The target is a MerR family transcriptional regulator from Rhodomicrobium.

Target sequence: MTAVRQRAKADSSESEKLYGIAELAAELGITARAIRFYEAKELLAPVRANGGRVYTRRDRARLKLILRAKSIGFSLAEVQQFLELYGSRGEGRPLQVSFLADRSAAMIAELEQKQADIVKTLEELRDIHAQCLRFLAEDGTPCKTAGDGEAADAPHKKSRRTAG

Starting nanobody, numbered sequentially along the chain: QVQLQESGGGLVQPGGSLRLSCAASGFLLLFYELRWYRQAPGEEREFVAFIGYSPSEINYADSVKGRFTISRDNGKNTLYLQMNSLKPEDTAVYFCVAEDFSLEESWGQGTQVTVSS

Structure prediction before any mutation:
């Protein structure tokens, strides 16, 4: 029987590691201000070491989950609610699944609507473009002095401006 | 609590390939960061590969880099390890591990991989 519940030896130094805010921000591709904002929302629980504020491996794990959730479209408030559903020992995981199911269904519907809107907008733009090209070809004034040699000021200033 | 079961191990010749699977049940794997570890007889358990919540966050042990590929399919609730160019020193029991954002871990029972010339 292998020791199936032991953390691997390679992780012991990482589980004790502490992160400065600049180091953590650089690693995760975000700003230090974003990290302080999450701390102010009590999503992170930094500790003091060496006279300064540092972040734990647990803070890093939570931050990575936060960033993942935001990248797929959760608001920070939704992420906060999701994390709080976990409970102290994970007893709220079924509630987390229900929350995710409801929110993902809504996000899918929103994205499907945006997709339909994009298709419709593209069709409209193609029609507008074709109309513009047709106008320029028919009304692309040859310019002007179409072969009569009249003075350069042939202008008919008629109200041709709208095509409409 | 998530439960993990590895499969896909077996006997293979040097230079061969295997694909390990780690099927999760009891909960959704998408809530976990995932790792593969291995343990040869008489040796300590060693890290092999990591994949984060983001599928683009991947790390490998130097000894397997370029030969092994970790991946996850959250829709099938499964973690994978594609092992190519296998060597006798890759012989070990391979374990998958899931760790949530509170650092709680679940380990599989392991699958044997044997690379013999």

Every structure and binding outcome here comes from computation rather than experiment.

Let's talk about F27Q, E57Y, F101M and S102Y. Together they hurt predicted binding, so the starting design remains the parent. In CDR1, Gln27 gives up the old ring's packing on target Arg93 and Val97, and in CDR2, Tyr57 loses a salt bridge to target Lys64. These losses may outweigh the hydrogen bonds that CDR3's Tyr102 gains with target Gln96 and the Leu83 backbone, while Met101 still meets target Leu65 and Leu83.

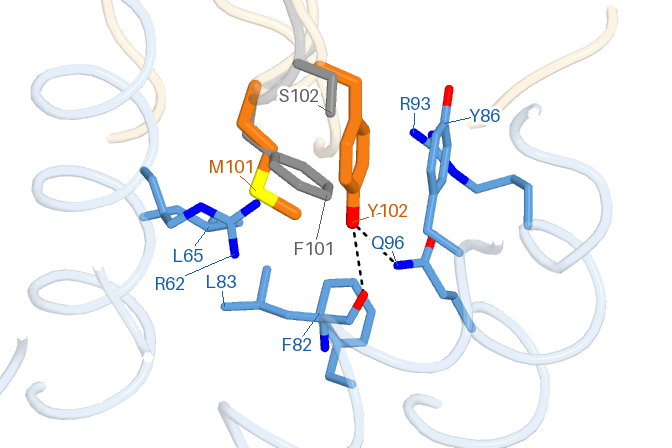
F101M and S102Y near target Leu65, Leu83 and Tyr86, with old side chains gray, new ones orange and target residues blue. Dashes in these pictures mark polar contacts in a single prediction; the text goes by what most predictions agree on, which may be fewer bonds.

There is reason to expect that combining L28N, L30S, S102R and L103F makes binding much weaker. The mutant cannot be placed reliably on the target. The parent's Leu28 and Leu30 rest on target Val97 and Leu100, which plausibly suit polar replacements poorly, and Arg102 puts a positive charge where serine bonded to target Arg58.

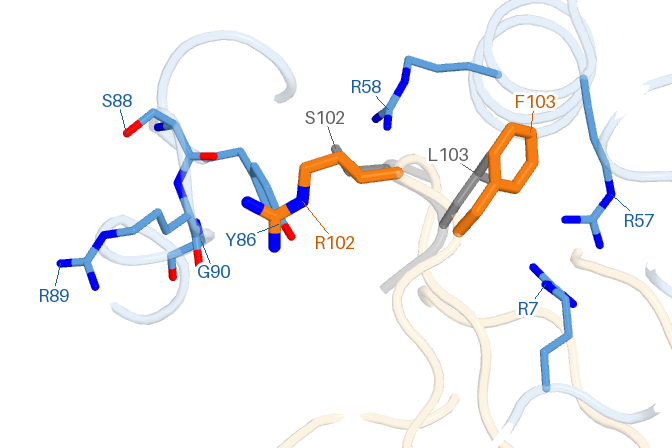
L103F and S102R overlaid on the parent's pose, near target Arg57, Arg58 and Tyr86.

For the F27D, Y32E, L103Q and E105Y mutant, we'd expect binding to be far weaker than the parent's. No dependable arrangement emerges. Possible costs include Phe27's packing, Tyr32's hydrogen bond to target Arg93, Leu103's contact with target Arg57 and Arg58, and Glu105's salt bridge to target Arg7.

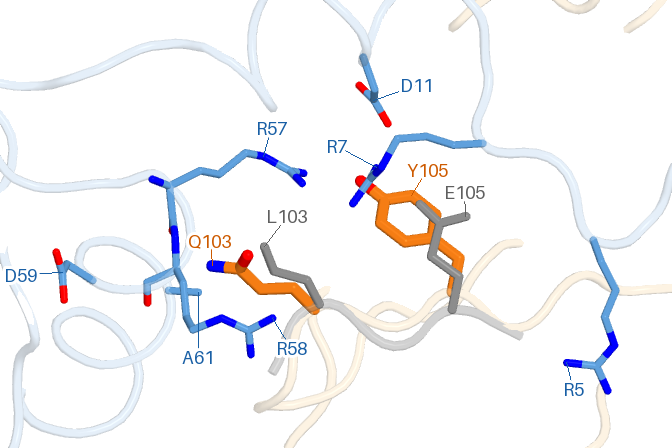
L103Q and E105Y overlaid on the parent's pose, near target Arg7, Arg57 and Arg58.

One would expect the L28I mutant to bind more tightly than the parent. This CDR1 side chain stays hydrophobic but branches closer to the backbone, and its contact moves from target Val97 to Leu100. Nearby, Phe31 gains packing on target Leu65, Arg68 and Ala69, suggesting a better seated loop. This mutant becomes the parent.

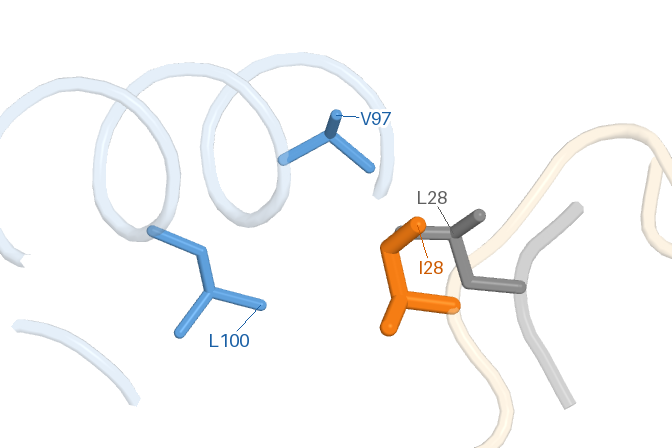
L28I beside target Val97 and Leu100.

Let's talk about Y53L, F101H, S102D and E104R. As a set they help predicted binding, and all are carried forward. Leu53 keeps the packing on target Lys64, Leu65 and Arg68, as His101 does on target Arg62, Leu65, Leu83 and Tyr86. Asp102 adds a salt bridge to target Arg58. Where Glu104 only grazed the surface, the longer Arg104 lies against target Arg89 and hydrogen bonds to Tyr86 and the Ser88 backbone. These new CDR3 contacts could explain the gain, though no substitution can be credited alone.

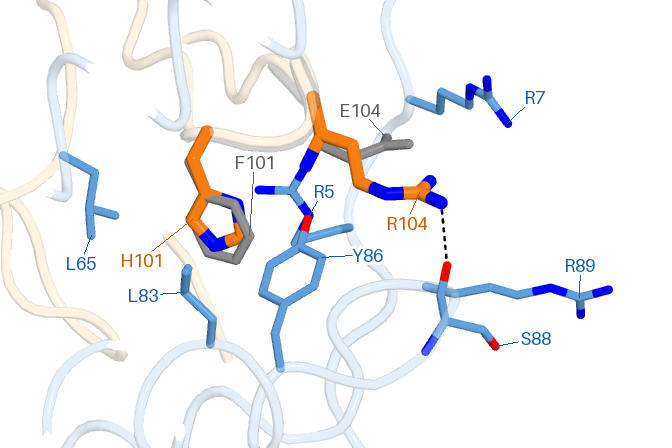
F101H and E104R near target Leu65, Tyr86, Ser88 and Arg89.

There is reason to expect that Y32L, H101F, R104G and E105Q together make binding much weaker. The binder shifts, Leu32 cannot hydrogen bond to target Arg93 as tyrosine did, and Gly104 loses all of arginine's contacts. Phe101 fitted the site in earlier parents, so its reduced packing here may follow from the shift.

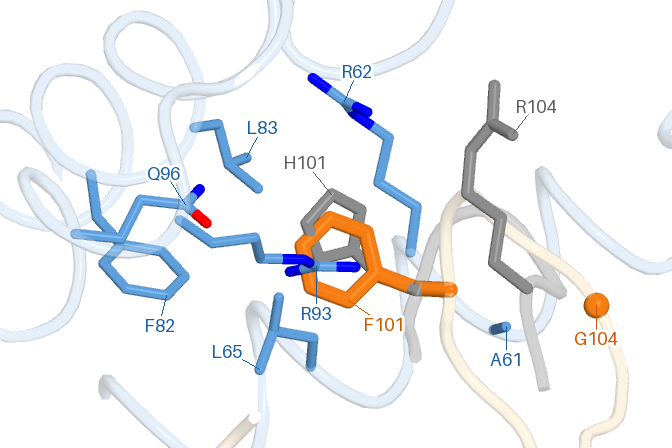
H101F and R104G, with target Ala61, Arg62, Leu65 and Leu83.

For the L53D mutant, we'd expect weaker binding than the parent's. Asp53 keeps contact with target Arg68 and adds a backbone hydrogen bond there, but leaves Lys64 and Leu65. A short, charged side chain probably covers that leucine and the lysine's hydrocarbon stem poorly, despite the positive charges nearby.

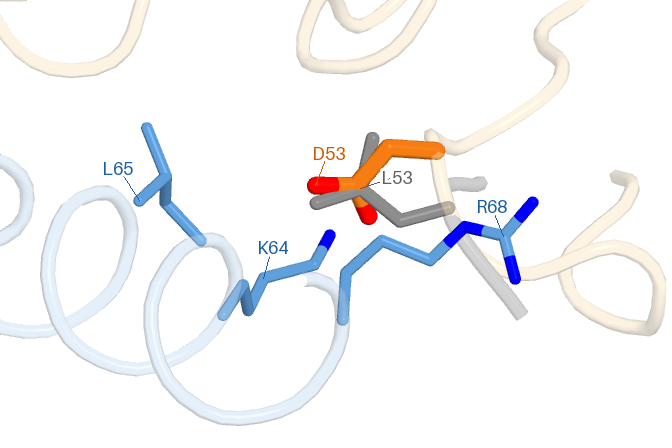
L53D beside target Lys64, Leu65 and Arg68.

One would expect the F31E, F50W, L53F and L103T mutant to bind far more weakly than the parent. Its placement is too uncertain to read contacts from. One suspect is Glu31, which puts a charge where a ring lay against target Leu65, Arg68, Ala69 and Phe82. Thr103 also offers less hydrophobic surface, while CDR2's Phe50 had no lasting contact to lose.

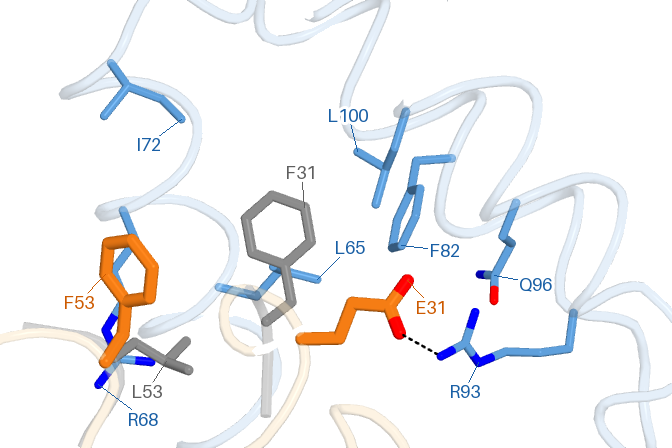
F31E and L53F, with target Leu65, Arg68 and Phe82.

Let's talk about Y32R, L53G, D100Y and D102S. The combination badly hurts predicted binding and yields no trustworthy pose. It removes the CDR3 aspartates that pair with target Arg93 and Arg58, strips away Leu53's side chain, and may set Arg32 against the like charge of target Arg93.

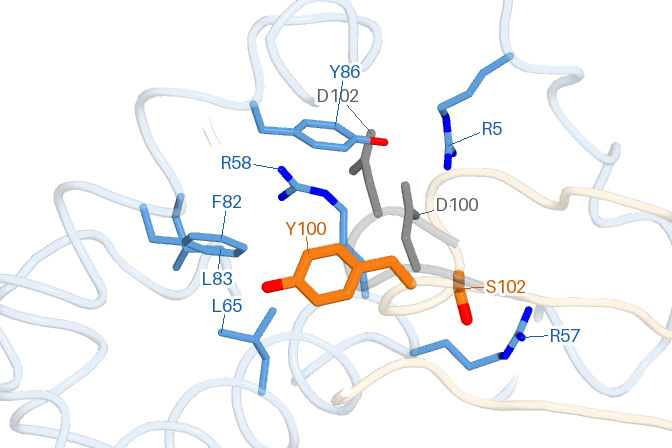
D102S and D100Y overlaid on the parent's pose, near target Arg58 and Tyr86.

There is reason to expect that L53M makes binding neither stronger nor weaker. Methionine covers target Lys64, Leu65 and Arg68 just as leucine does, and an added backbone hydrogen bond to Arg68 brings no clear benefit. Nonpolar coverage seems to be what matters here. The parent keeps Leu53.

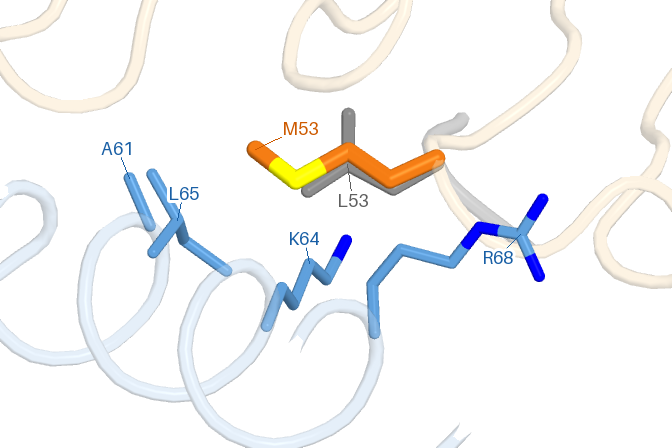
L53M beside target Lys64, Leu65 and Arg68.

For the L53V, E99S, L103P and R104Y mutant, we'd expect much weaker binding than the parent's. The smaller Val53 reaches only target Arg68, and Ser99 loses a salt bridge to target Arg57. The binder moves, with Pro103 and Tyr104 now meeting the target's N-terminal stretch, apparently a poor trade for CDR3's hold around target Tyr86.

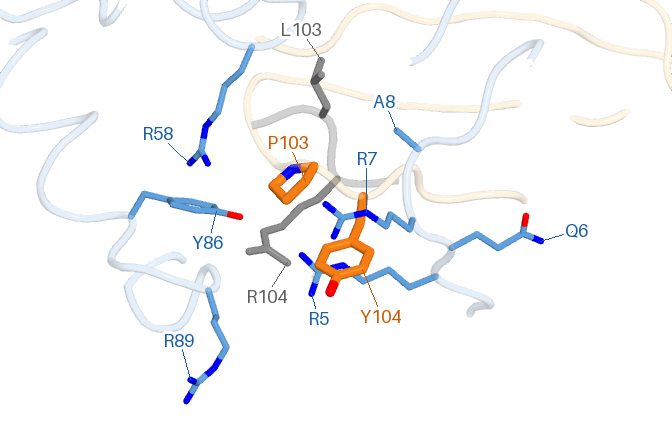
R104Y and L103P, with target Arg5, Gln6, Arg7, Ala8 and Tyr86.

One would expect the F31N mutant to bind more weakly than the parent. Asn31 still touches target Phe82 but loses Leu65, Arg68 and Ala69. With nothing else substituted, this suggests that the broad aromatic ring spans a patch that a small amide cannot.

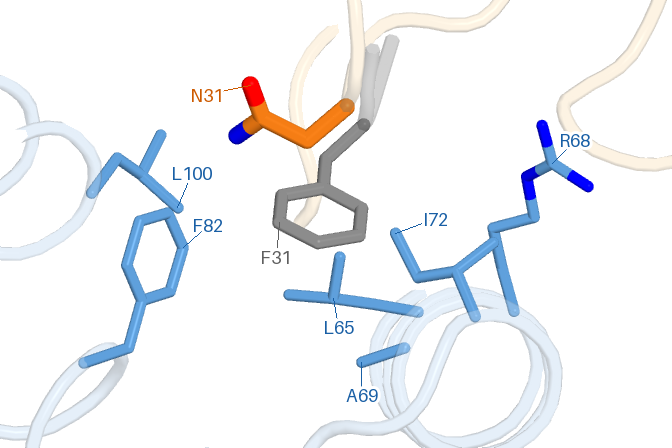
F31N among target Leu65, Arg68, Ala69 and Phe82.

Let's talk about D102G. It sharply hurts predicted binding. Glycine loses the salt bridge to target Arg58 and the packing on Tyr86, and as the binder shifts, neighboring His101 and Leu103 shed some contacts too. Both the missing charge and a more flexible backbone could unsettle CDR3.

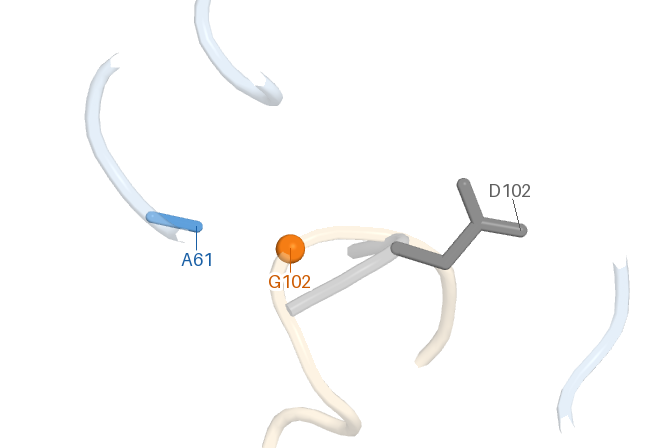
D102G near target Ala61, with the parent overlaid on the mutant's pose.

There is reason to expect that Y32H leaves binding about as strong as before. His32 drops the hydrogen bond to target Arg93, and CDR3 loses contacts with target Arg62 and Ser88. The contacts don't explain why this costs so little, but Tyr32's bond appears dispensable. The parent is unchanged.

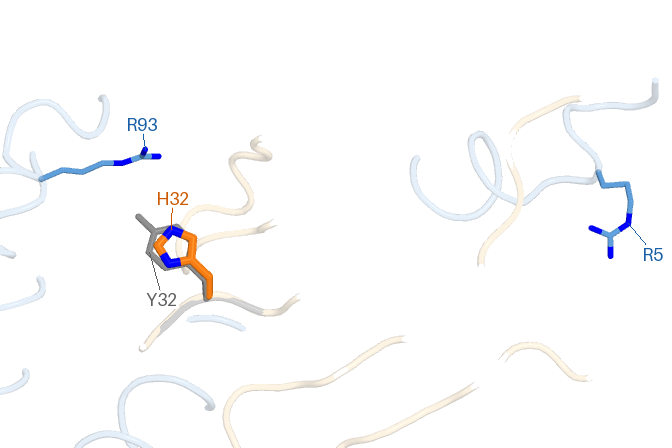
Y32H, with target Arg5 and Arg93.

For the L30F, H101F, L103V and R104N mutant, we'd expect weaker binding than the parent's. Phe30 settles against target Arg68 and Ile72, which leucine only brushed, and Val103 retains target Arg57 and Arg58. However, Asn104 keeps only the bond to target Tyr86, and in the altered pose Phe101 misses target Arg62 while Phe31 leaves target Arg68 and Ala69. The losses seem to outweigh the added packing.

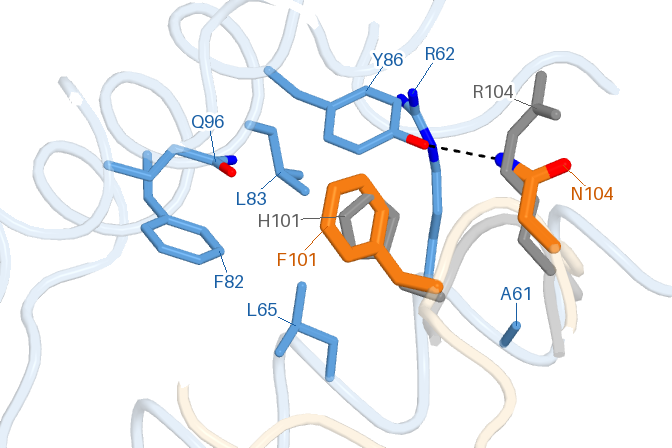
H101F and R104N near target Arg62, Leu65, Leu83 and Tyr86.

One would expect the I28F mutant to bind more weakly than the parent. In this parent Ile28 rests on target Val97, and phenylalanine reaches both Val97 and Leu100. The contacts therefore don't account for the decline, though the ring's shape may suit the loop less well.

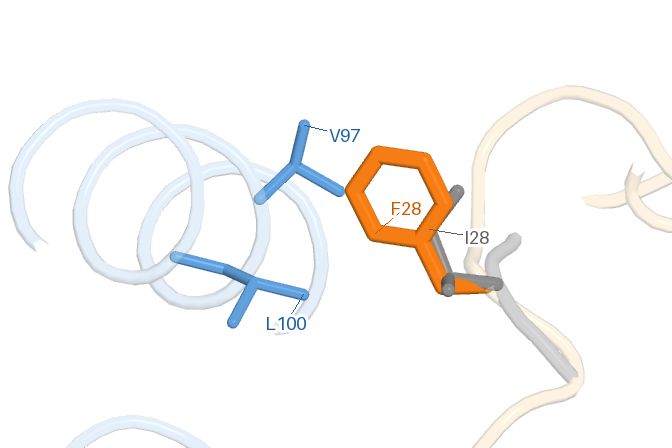
I28F beside target Val97 and Leu100.

The best design overall carries L28I, Y53L, F101H, S102D and E104R. Its interface is modelled with confidence, and it is predicted to bind far better than the starting nanobody.

Final sequence: QVQLQESGGGLVQPGGSLRLSCAASGFILLFYELRWYRQAPGEEREFVAFIGLSPSEINYADSVKGRFTISRDNGKNTLYLQMNSLKPEDTAVYFCVAEDHDLRESWGQGTQVTVSS

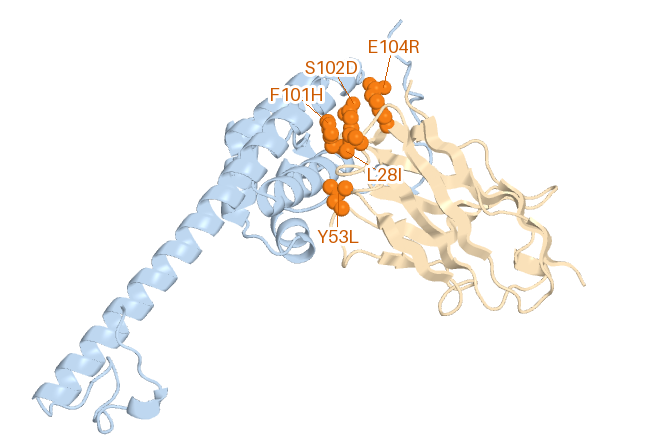
The whole final complex, with the target pale blue, the binder pale orange and side chains that differ from the start as orange spheres.

Against this target, the predictions favor an acidic CDR3 that meets the target's arginines: Glu99 with Arg57, Asp100 with Arg93 and, best supported, Asp102 with Arg58. The binder's His101 and Arg104 help surround target Tyr86, Leu103 lies along target Arg57 and Arg58, and Glu33 and Glu57 pair with target Lys64, although none of these is tested alone.

The predictions also favor well-fitted hydrophobic side chains in the other loops: isoleucine at 28, phenylalanine at 31, and leucine or methionine at 53, the latter two positions sharing the patch around target Leu65. Position 32 tolerates histidine as well as tyrosine. The choices to avoid are glycine at 102, a small polar residue at 31, a phenyl ring at 28 and aspartate at 53, where even this positively charged surface appears to prefer packing over charge.